MMMNIEDFFEFRADGAIRIRGHRIDLAHILPYYHDGYSPEMIGLEFPSLPLTTIYAAILYYLSNQVRVDAYMETYFASAQAAITAHEAQATSPVSQRLVMRRNQAA below is the DUF433 domain-containing protein from Herpetosiphon. 
That sequence is the target, and the starting nanobody, like it numbered straight along the chain, is: QVQLQESGGGLVQAGGSLRLSCAASGRTSSIYFMGWFRQAPGKEREFVAAISSRWRIINYADSVKGRFTISRDNAKNTVYLQMNSLKPEDTAVYYCAALTYSSDGGPSYYWGQGTQVTVSS

Here is the predicted structure of the unmutated complex.
């Protein structure tokens, strides 16, 4: 069976692009590539990811830059909101808020 | 795992300028987002500016656009906030924040201790 590049990802309804079978988003991988890391060096940062998956993430980005750039902008806007919400809950039951943020990020 | 240290706060006259610094140490390679927030007495902490050094995304709160500039020195793992045309309403404790990934795929949040900025009229 020939693999489609998109088979490496889960395109979620909230707009997240997740690595299929992992709790790692495309947005976590691609910044290393922009910083000049090789796929092999990225693999050291993400030891659960096969090297083929890392290459697929980079190839997908290079083949879909407009879509991925929009995704990254939305992702960083959500990060601003999440950081603000995390501080607002720093003096309350931390486990409840951390579970909620983990579930949203997943 | 990541420590953030702010510096550069102080007392300044309205219309003046200050430059804040936030130096990151520890496992800094995992940082993908850094930003500044501020909290005035009796108010909630609010977003000021943020930068993604690895993706070239910069955002500002509307209240500071055109007056504040965020920048990053990747070699020093340091983020700067150049604050110009300061107003008394900019008086606050300014906090640096960083967002990292974890090897398990979830984000981790880090805050500095804060640096006081006081703008006198």
């Amino acid at each position: 069976m020939m693999m489609n590049i998109e088979d490496f990802f889960e395109f979620r309804a909230d707009g997240a692009i997740r690595i299929r079978g992992h709790r790692i988003d495309l947005a976590h991988i691609l910044p290393y590539y922009h910083d000049g890391y090789s796929p092999e060096m990225i693999g050291l940062e993400f030891p659960s990811l096969p090297l083929t998956t890392i290459y697929a993430a980079i190839l997908y980005y290079l083949s879909n830059q407009v879509r991925v750039d929009a995704y990254m902008e939305t992702y960083f806007a959500s990060a601003q909101a999440a950081i603000t919400a995390h501080e607002a809950q720093a003096t309350s039951p931390v486990s409840q808020r951390l579970v909620m943020r983990r579930n949203q990020a997943a | 795992q990541v420590q953030l240290q702010e510096s550069g706060g102080g007392l300044v006259q309205a219309g003046g300028s200050l430059r804040l610094s936030c130096a990151a140490s520890g496992r800094t390679s995992s940082i993908y987002f850094m930003g500044w927030f501020r909290q005035a007495p009796g108010k909630e902490r609010e977003f000021v500016a943020a930068i993604s050094s690895r993706w070239r995304i910069i955002n500002y709160a509307d209240s500071v656009k055109g007056r504040f500039t965020i920048s990053r020195d990747n070699a020093k793992n340091t983020v700067y906030l150049q604050m110009n045309s300061l107003k008394p309403e900019d008086t606050a404790v300014y906090y640096c924040a960083a967002l990292t990934y974890s090897s398990d795929g979830g984000p981790s949040y880090y805050w500095g201790q804060g640096t006081q900025v006081t703008v006198s009229s």

Everything said here about structure or binding is computed by structure prediction; none of it has been measured.

## Positions 33 and 55

Suppose someone swapped in Phe33 to Met and Trp55 to Arg. Would that be an upgrade for binding? No, a large downgrade is predicted. In the starting design, the first incumbent, Phe33 in CDR1 lies against the target's Phe76, Ala79, Gln80 and Ile83, while Trp55 in CDR2 covers its Leu30, His34, Tyr61, Met72 and Phe76. The variant gets no trustworthy placement, so there are no new contacts to read. Charged arginine probably cannot replace tryptophan's broad aromatic surface, though the pair is not separated. The incumbent stays.

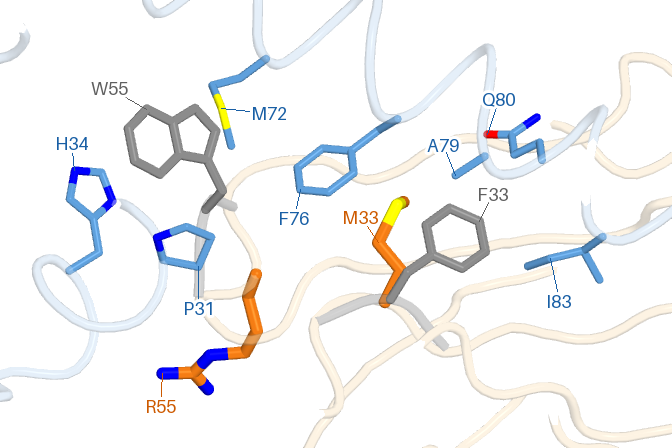
Close-up of Phe33 to Met and Trp55 to Arg laid onto the earlier design's pose, with old side chains gray, new ones orange and target residues including His34, Met72, Phe76 and Ile83 blue. Dashes in these pictures mark polar contacts in a single prediction; the text counts only contacts that most of the models share.

## Positions 32 and 103

Can we order Tyr32 to Asn and Ser103 to Ala without worrying about losing binding? Yes, predicted binding holds about steady. Tyr32 in CDR1 packs against the target's His28, Tyr75 and Phe76; asparagine makes only light contact with Ala27, Pro31, Tyr75 and Phe76. In CDR3, Ser103 grazes the target's Ile24 and Glu45, whereas alanine packs against its Phe46. That new hydrophobic contact may offset what asparagine gives up. Without a gain, the incumbent stays.

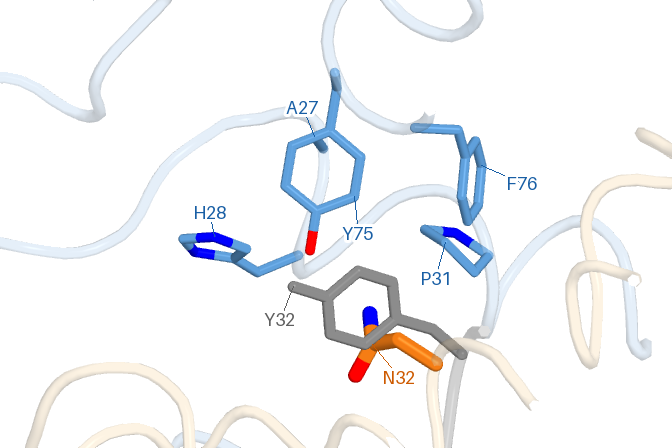
Close-up of Tyr32 to Asn beside the target's Ala27, His28, Pro31, Tyr75 and Phe76.

## Positions 97, 104 and 106

What happens to binding if we go with Ala97 to Arg, Asp104 to Phe and Gly106 to Ser? It gets much weaker, by prediction. All three sit in CDR3. Ala97 lightly touches the target's Ile83, Asp104 lightly touches its Arg23, and Gly106 has no lasting contact. The variant's pose is too uncertain to show what replaces them. Arginine is far bulkier than alanine and may not fit at 97, but any of the three could be responsible. The incumbent stays.

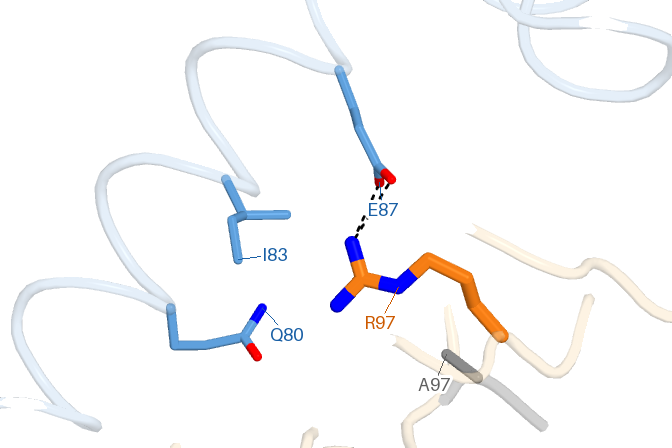
Close-up of Ala97 to Arg beside the target's Gln80, Ile83 and Glu87.

## Positions 52, 59 and 97

Does combining Ser52 to Phe, Asn59 to Tyr and Ala97 to Met help or hurt? It hurts, and the predicted loss is large. In CDR2, Ser52 packs against the target's Phe76, and Asn59 both packs against and hydrogen-bonds to its Gln80. Ala97 in CDR3 just reaches Ile83. None of these contacts can be followed into the variant, whose placement is unreliable. Every replacement is larger than the original, so crowding is a reasonable suspicion. The incumbent stays.

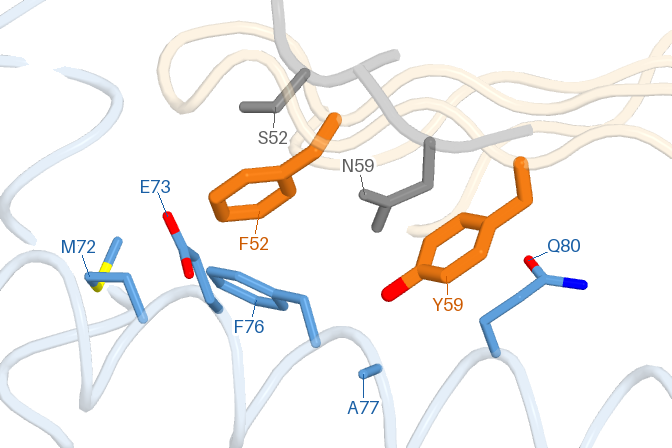
Close-up of Ser52 to Phe and Asn59 to Tyr beside the target's Met72, Glu73, Phe76, Ala77 and Gln80.

## Positions 33 and 55 again

Suppose Phe33 becomes Ile and Trp55 becomes Met. Is that an upgrade? No, a downgrade is predicted. Phe33 still faces the target's Phe76, Ala79, Gln80 and Ile83, and Trp55 its Leu30, His34, Tyr61, Met72 and Phe76. The model cannot settle on a pose for the variant. Both replacements are hydrophobic, so greasiness alone seems not to be enough; the lost aromatic surface may matter, although the two mutations came together. The incumbent stays.

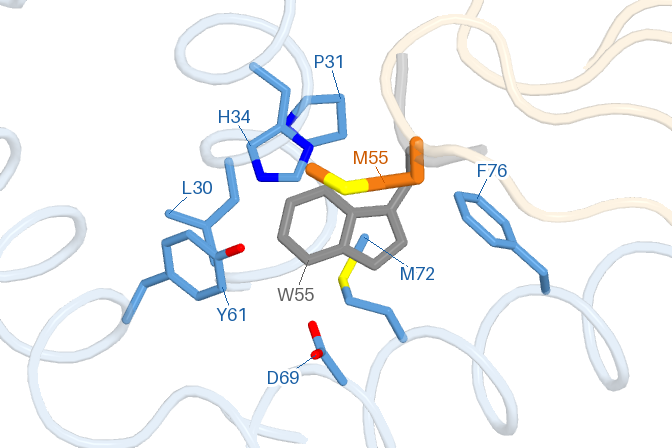
Close-up of Trp55 to Met laid onto the earlier design's pose, beside the target's Leu30, His34, Tyr61, Met72 and Phe76.

## Positions 54 and 99

Can we make Arg54 to Gly and Leu99 to Ile without losing binding? Yes, binding is predicted to improve. Arg54 in CDR2 forms a salt bridge with the target's Asp35, packs on Pro31 and Asp35, and makes a backbone hydrogen bond to His34. Glycine keeps only light contact with those three residues. In CDR3, isoleucine holds leucine's place against the target's Ala79 and Ile83. Elsewhere, Trp55 gains a hydrogen bond to the target's Asp69 and Tyr101 one to the backbone of its Ile24. These may compensate for the lost salt bridge. Both mutations carry forward in the new incumbent.

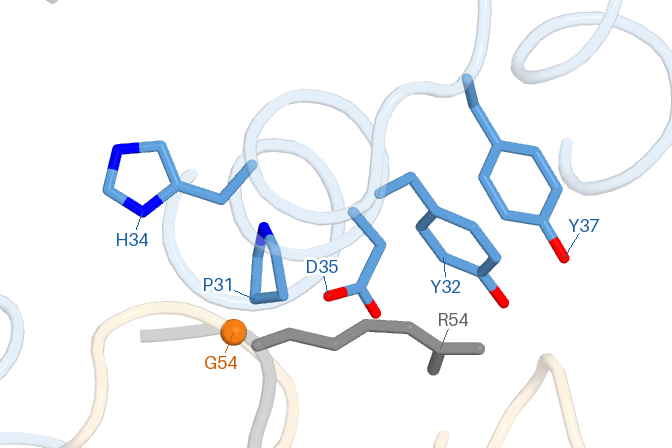
Close-up of Arg54 to Gly beside the target's Pro31, Tyr32, His34, Asp35 and Tyr37.

## Positions 33 and 58

What happens to binding if we go with Phe33 to Met and Ile58 to Thr? It gets weaker, by prediction. In this incumbent, Phe33 packs against the target's Phe76, Gln80 and Ile83; methionine meets Phe76, Ala79 and Gln80 instead. Residue 58, in CDR2, has no steady target contact either way. Tyr32 gains packing on the target's Phe76, but Ala50 and Asn59 lose theirs. That net loss around Phe76 may contribute, without showing which mutation is to blame. The incumbent stays.

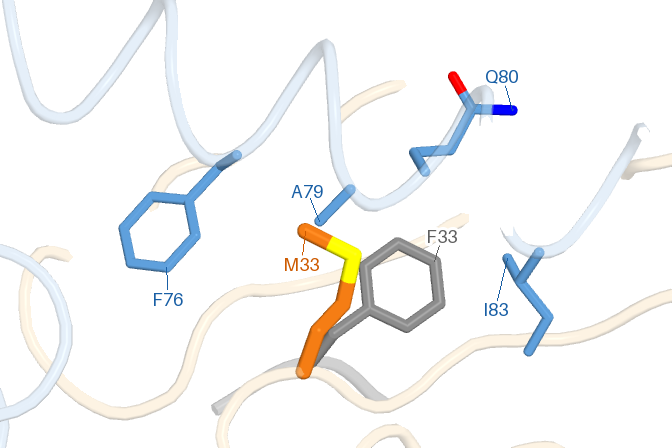
Close-up of Phe33 to Met beside the target's Phe76, Ala79, Gln80 and Ile83.

## Positions 54, 55 and 57

Does the trio Gly54 to Gln, Trp55 to Gln and Ile57 to Leu help or hurt? It hurts badly, according to the prediction. All three are in CDR2. Gly54 brushes the target's Pro31, His34 and Asp35. Trp55 packs on its Leu30, Pro31, His34, Tyr61 and Met72 and hydrogen-bonds to Asp69, while Ile57 packs on Met72, Glu73 and Phe76. The variant yields no dependable pose. Glutamine is smaller and more polar than tryptophan, a likely handicap at 55, though not an isolated one. The incumbent stays.

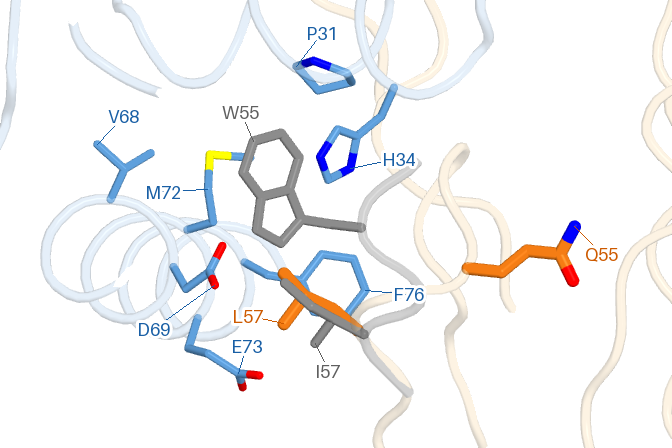
Close-up of Trp55 to Gln and Ile57 to Leu laid onto the earlier design's pose, beside the target's His34, Asp69, Met72, Glu73 and Phe76.

## Positions 33 and 54

Suppose someone swapped in Phe33 to Ser and Gly54 to Ile. Would binding be upgraded? No, the model expects a large downgrade. Phe33 packs on the target's Phe76, Gln80 and Ile83, and Gly54 lightly touches its Pro31, His34 and Asp35. What the new residues would touch remains unresolved. Serine is small and polar, so it probably cannot fill phenylalanine's place, but isoleucine at 54 may also contribute. The incumbent stays.

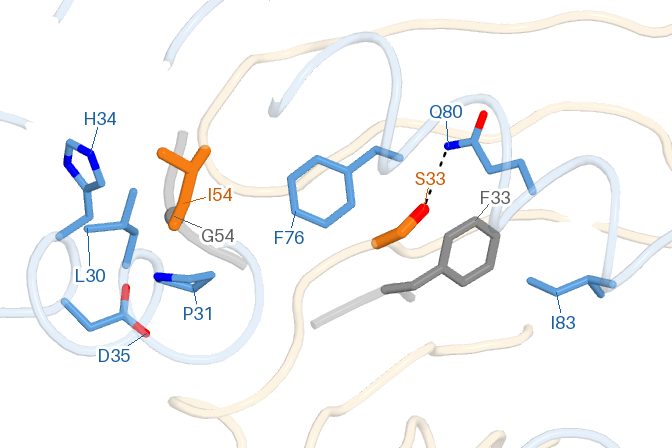
Close-up of Phe33 to Ser and Gly54 to Ile beside the target's Pro31, His34, Phe76, Gln80 and Ile83.

## Positions 101 and 109

Can we order Tyr101 to Leu and Tyr109 to Val without worry? No, predicted binding drops sharply. Both tyrosines are in CDR3. Tyr101 hydrogen-bonds to the backbone of the target's Arg23 and Ile24 and packs on Ile24, His28 and Phe46; Tyr109 packs on Ile83 and His86. The variant cannot be placed with confidence. Valine offers much less surface than tyrosine at 109, a possible cause, but the change at 101 is tied up with it. The incumbent stays.

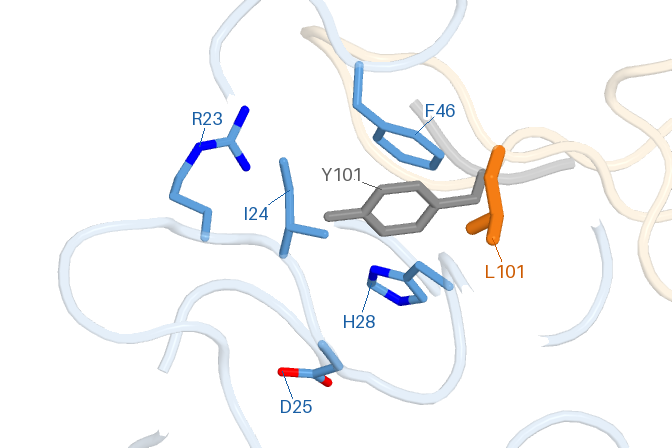
Close-up of Tyr101 to Leu beside the target's Arg23, Ile24, Asp25, His28 and Phe46.

## Positions 99 and 101

What happens to binding with Ile99 to Leu and Tyr101 to Phe? It is predicted to get weaker. Leucine 99 keeps the target's Ala79 but loses Ile83. Phenylalanine 101 keeps His28 but loses packing on Ile24 and Phe46, along with the hydrogen bonds to the backbone of Arg23 and Ile24. The binder's Tyr32 also lets go of His28. Phenylalanine lacks tyrosine's hydroxyl, which accounts for the missing hydrogen bonds; their share in the weaker result is uncertain. The incumbent stays.

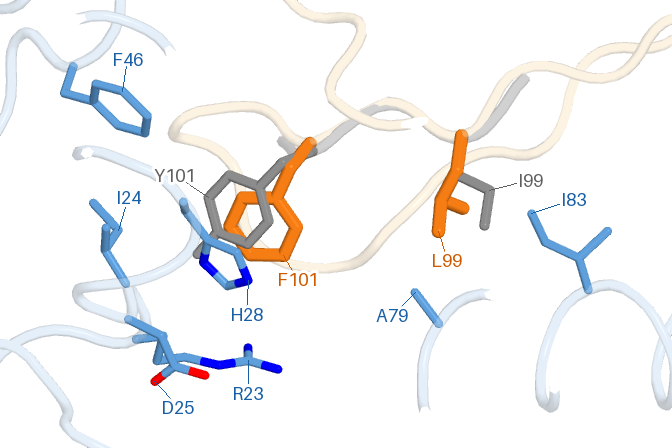
Close-up of Ile99 to Leu and Tyr101 to Phe beside the target's Ile24, His28, Phe46, Ala79 and Ile83.

## Positions 30, 33 and 101

Do Ser30 to Gln, Phe33 to Ala and Tyr101 to His help or hurt together? They hurt, with a large predicted loss. Ser30 in CDR1 only grazes the target's Tyr32. Phe33 packs on its Phe76, Gln80 and Ile83, and Tyr101 has the same hydrogen bonds and packing as before. No replacement contacts can be trusted. Alanine is probably too small to stand in for phenylalanine, though three mutations share the result. The incumbent stays.

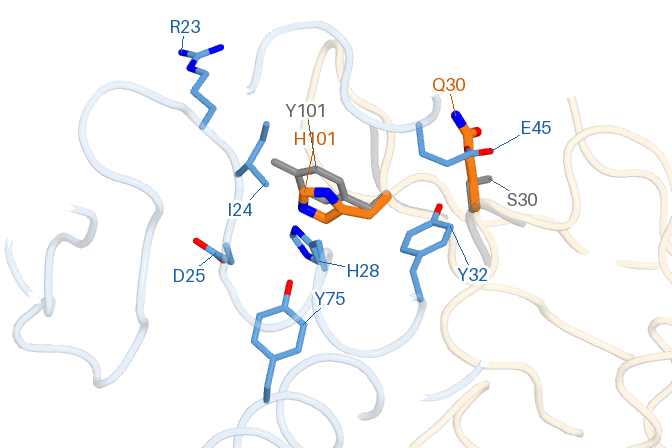
Close-up of Ser30 to Gln and Tyr101 to His laid onto the earlier design's pose, beside the target's Arg23, Ile24, His28, Tyr32 and Tyr75.

## Positions 30 and 32

Suppose Ser30 becomes Asn and Tyr32 becomes Val. An upgrade? No, a downgrade is predicted. Asparagine 30 now packs on the target's His28, and residue 32 trades His28 and Tyr75 for Phe76 and Ala79. The whole pose shifts. Ser29, Phe33 and Phe37 pick up packing, but Ser29 loses its backbone hydrogen bond to the target's Tyr32, and Arg45 loses its salt bridge with Glu87. Losing that pairing of opposite charges may outweigh the gains. The incumbent stays.

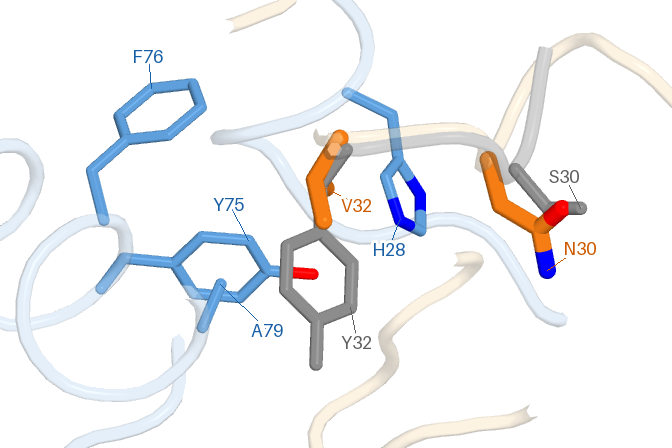
Close-up of Ser30 to Asn and Tyr32 to Val, with the old binder laid onto the new pose, beside the target's His28, Tyr75, Phe76 and Ala79.

## Positions 59 and 101

Can we take Asn59 to Leu and Tyr101 to Phe without losing binding? Yes, it is predicted to hold about steady. Leucine 59 packs on the target's Phe76 and Gln80 but gives up the hydrogen bond to Gln80. Phenylalanine 101 keeps His28 and Phe46, losing Ile24 and the backbone hydrogen bonds. Tyr32 loses His28. Leucine's added packing may balance some lost polar contact. With no gain, the incumbent stays.

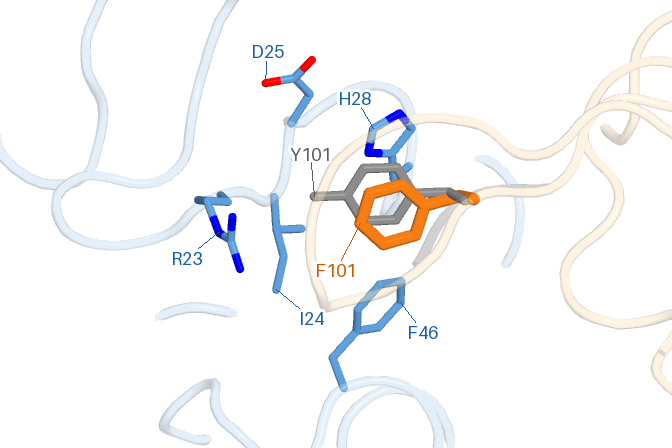
Close-up of Tyr101 to Phe beside the target's Arg23, Ile24, Asp25, His28 and Phe46.

## Positions 33 and 57

What happens to binding if we go with Phe33 to Met and Ile57 to Leu? It improves, by prediction. Methionine keeps the target's Phe76 and Gln80 but drops Ile83, while leucine keeps all of isoleucine's partners: Met72, Glu73 and Phe76. Tyr32 loses His28, and Trp55 loses Pro31 and its hydrogen bond to Asp69. These contacts do not explain the gain. Both mutations carry forward in the new incumbent.

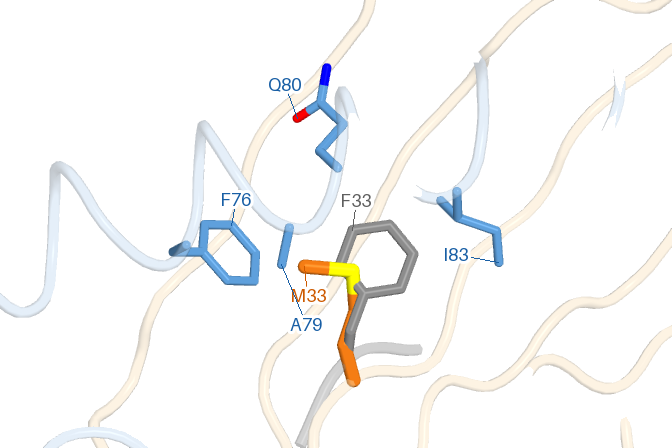
Close-up of Phe33 to Met beside the target's Phe76, Ala79, Gln80 and Ile83.

## Positions 32, 101 and 102

Does the set Tyr32 to Phe, Tyr101 to Ile and Ser102 to Gly help or hurt? It helps, according to the prediction. Residue 32 moves from the target's Pro31, Tyr75 and Phe76 to Tyr75 and Ala79. Tyr101, by now packing only on His28, gives way to an isoleucine that packs on His28 and Phe46. Glycine 102 still grazes Phe46 but no longer Ile24. Hydrophobic isoleucine beside Phe46 is a plausible contributor, not a proven one. All three mutations carry forward in the new incumbent.

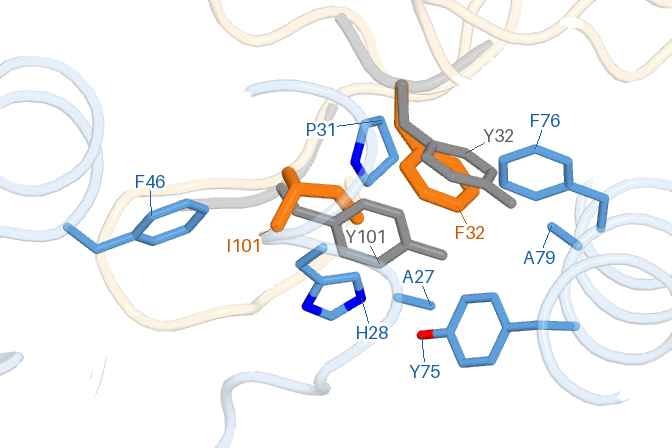
Close-up of Tyr32 to Phe and Tyr101 to Ile beside the target's His28, Pro31, Phe46, Tyr75 and Ala79.

## Positions 52 and 101

Suppose someone swapped in Ser52 to Gly and Ile101 to Val. Would that be an upgrade? No, a downgrade is predicted. Glycine reduces Ser52's packing on the target's Phe76 to a light touch, and valine keeps His28 but loses Phe46. Both new residues are smaller, so the lost surface probably matters, in shares that cannot be divided. The incumbent stays.

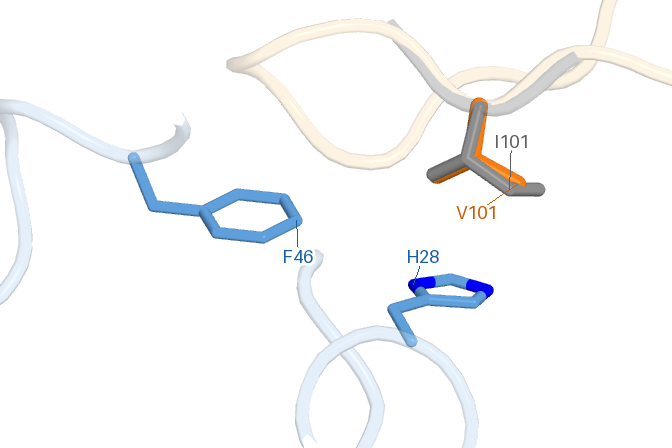
Close-up of Ile101 to Val beside the target's His28 and Phe46.

## Positions 53, 57 and 109

Can we order Ser53 to Leu, Leu57 to Ile and Tyr109 to Ser without worrying? No, predicted binding falls sharply. Leucine 53 touches the target's Pro31 as lightly as serine did, and isoleucine 57 keeps Met72, Glu73 and Phe76. Serine 109, however, loses tyrosine's packing on Ile83 and His86. Serine's small size makes 109 the likeliest source of the loss, though it was not tested alone. The incumbent stays.

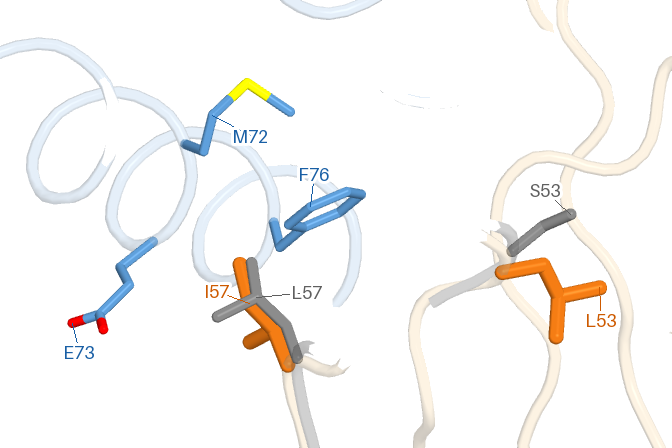
Close-up of Ser53 to Leu and Leu57 to Ile beside the target's Met72, Glu73 and Phe76.

## What this target wants

The best design overall is the variant with Phe32, Ile101 and Gly102, which also carries Met33, Gly54, Leu57 and Ile99. It is predicted to bind far better than the start: QVQLQESGGGLVQAGGSLRLSCAASGRTSSIFMMGWFRQAPGKEREFVAAISSGWRLINYADSVKGRFTISRDNAKNTVYLQMNSLKPEDTAVYYCAAITIGSDGGPSYYWGQGTQVTVSS

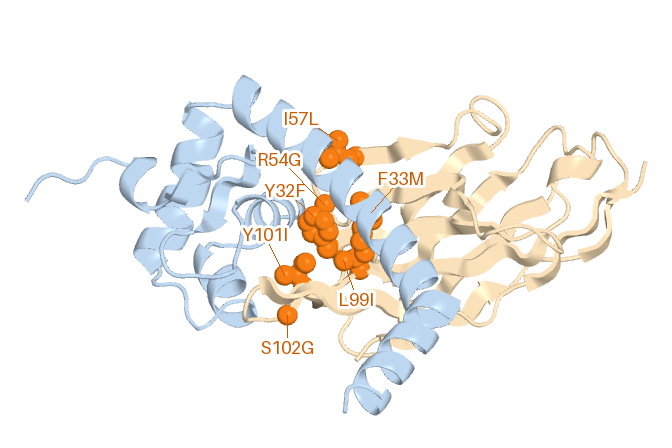
The whole final complex, with the target pale blue, the binder pale orange and the side chains that differ from the start shown as orange spheres.

So what do the predictions favor? First, a largely hydrophobic face. Trp55 covers the target's Leu30, His34, Tyr61, Val68 and Met72, and every variant that replaced it, with arginine, methionine or glutamine, fell. Position 33 favors a large hydrophobic side chain against Phe76 and Gln80: phenylalanine serves and methionine can, depending on its company, while isoleucine, serine and alanine appeared only in losing sets. Leucine or isoleucine at 57 reaches the same partners.

In CDR3, keep Tyr109 against Ile83 and His86; valine and serine both came with large losses. Isoleucine suits 99, and at 101 it suits the surface by His28 and Phe46 when paired with Phe32. Small residues look safest at 52 and 97, where larger ones came with large losses, but glycine at 52 also appeared in a loser. Glycine at 54 is acceptable despite the salt bridge it gives up.

Around this face, keep the charge pairs: binder Arg27 with target Glu45, and binder Arg45 with target Glu87. Neither arginine was mutated, so their value is inferred. Most mutations came in groups, so these are leanings, not rules.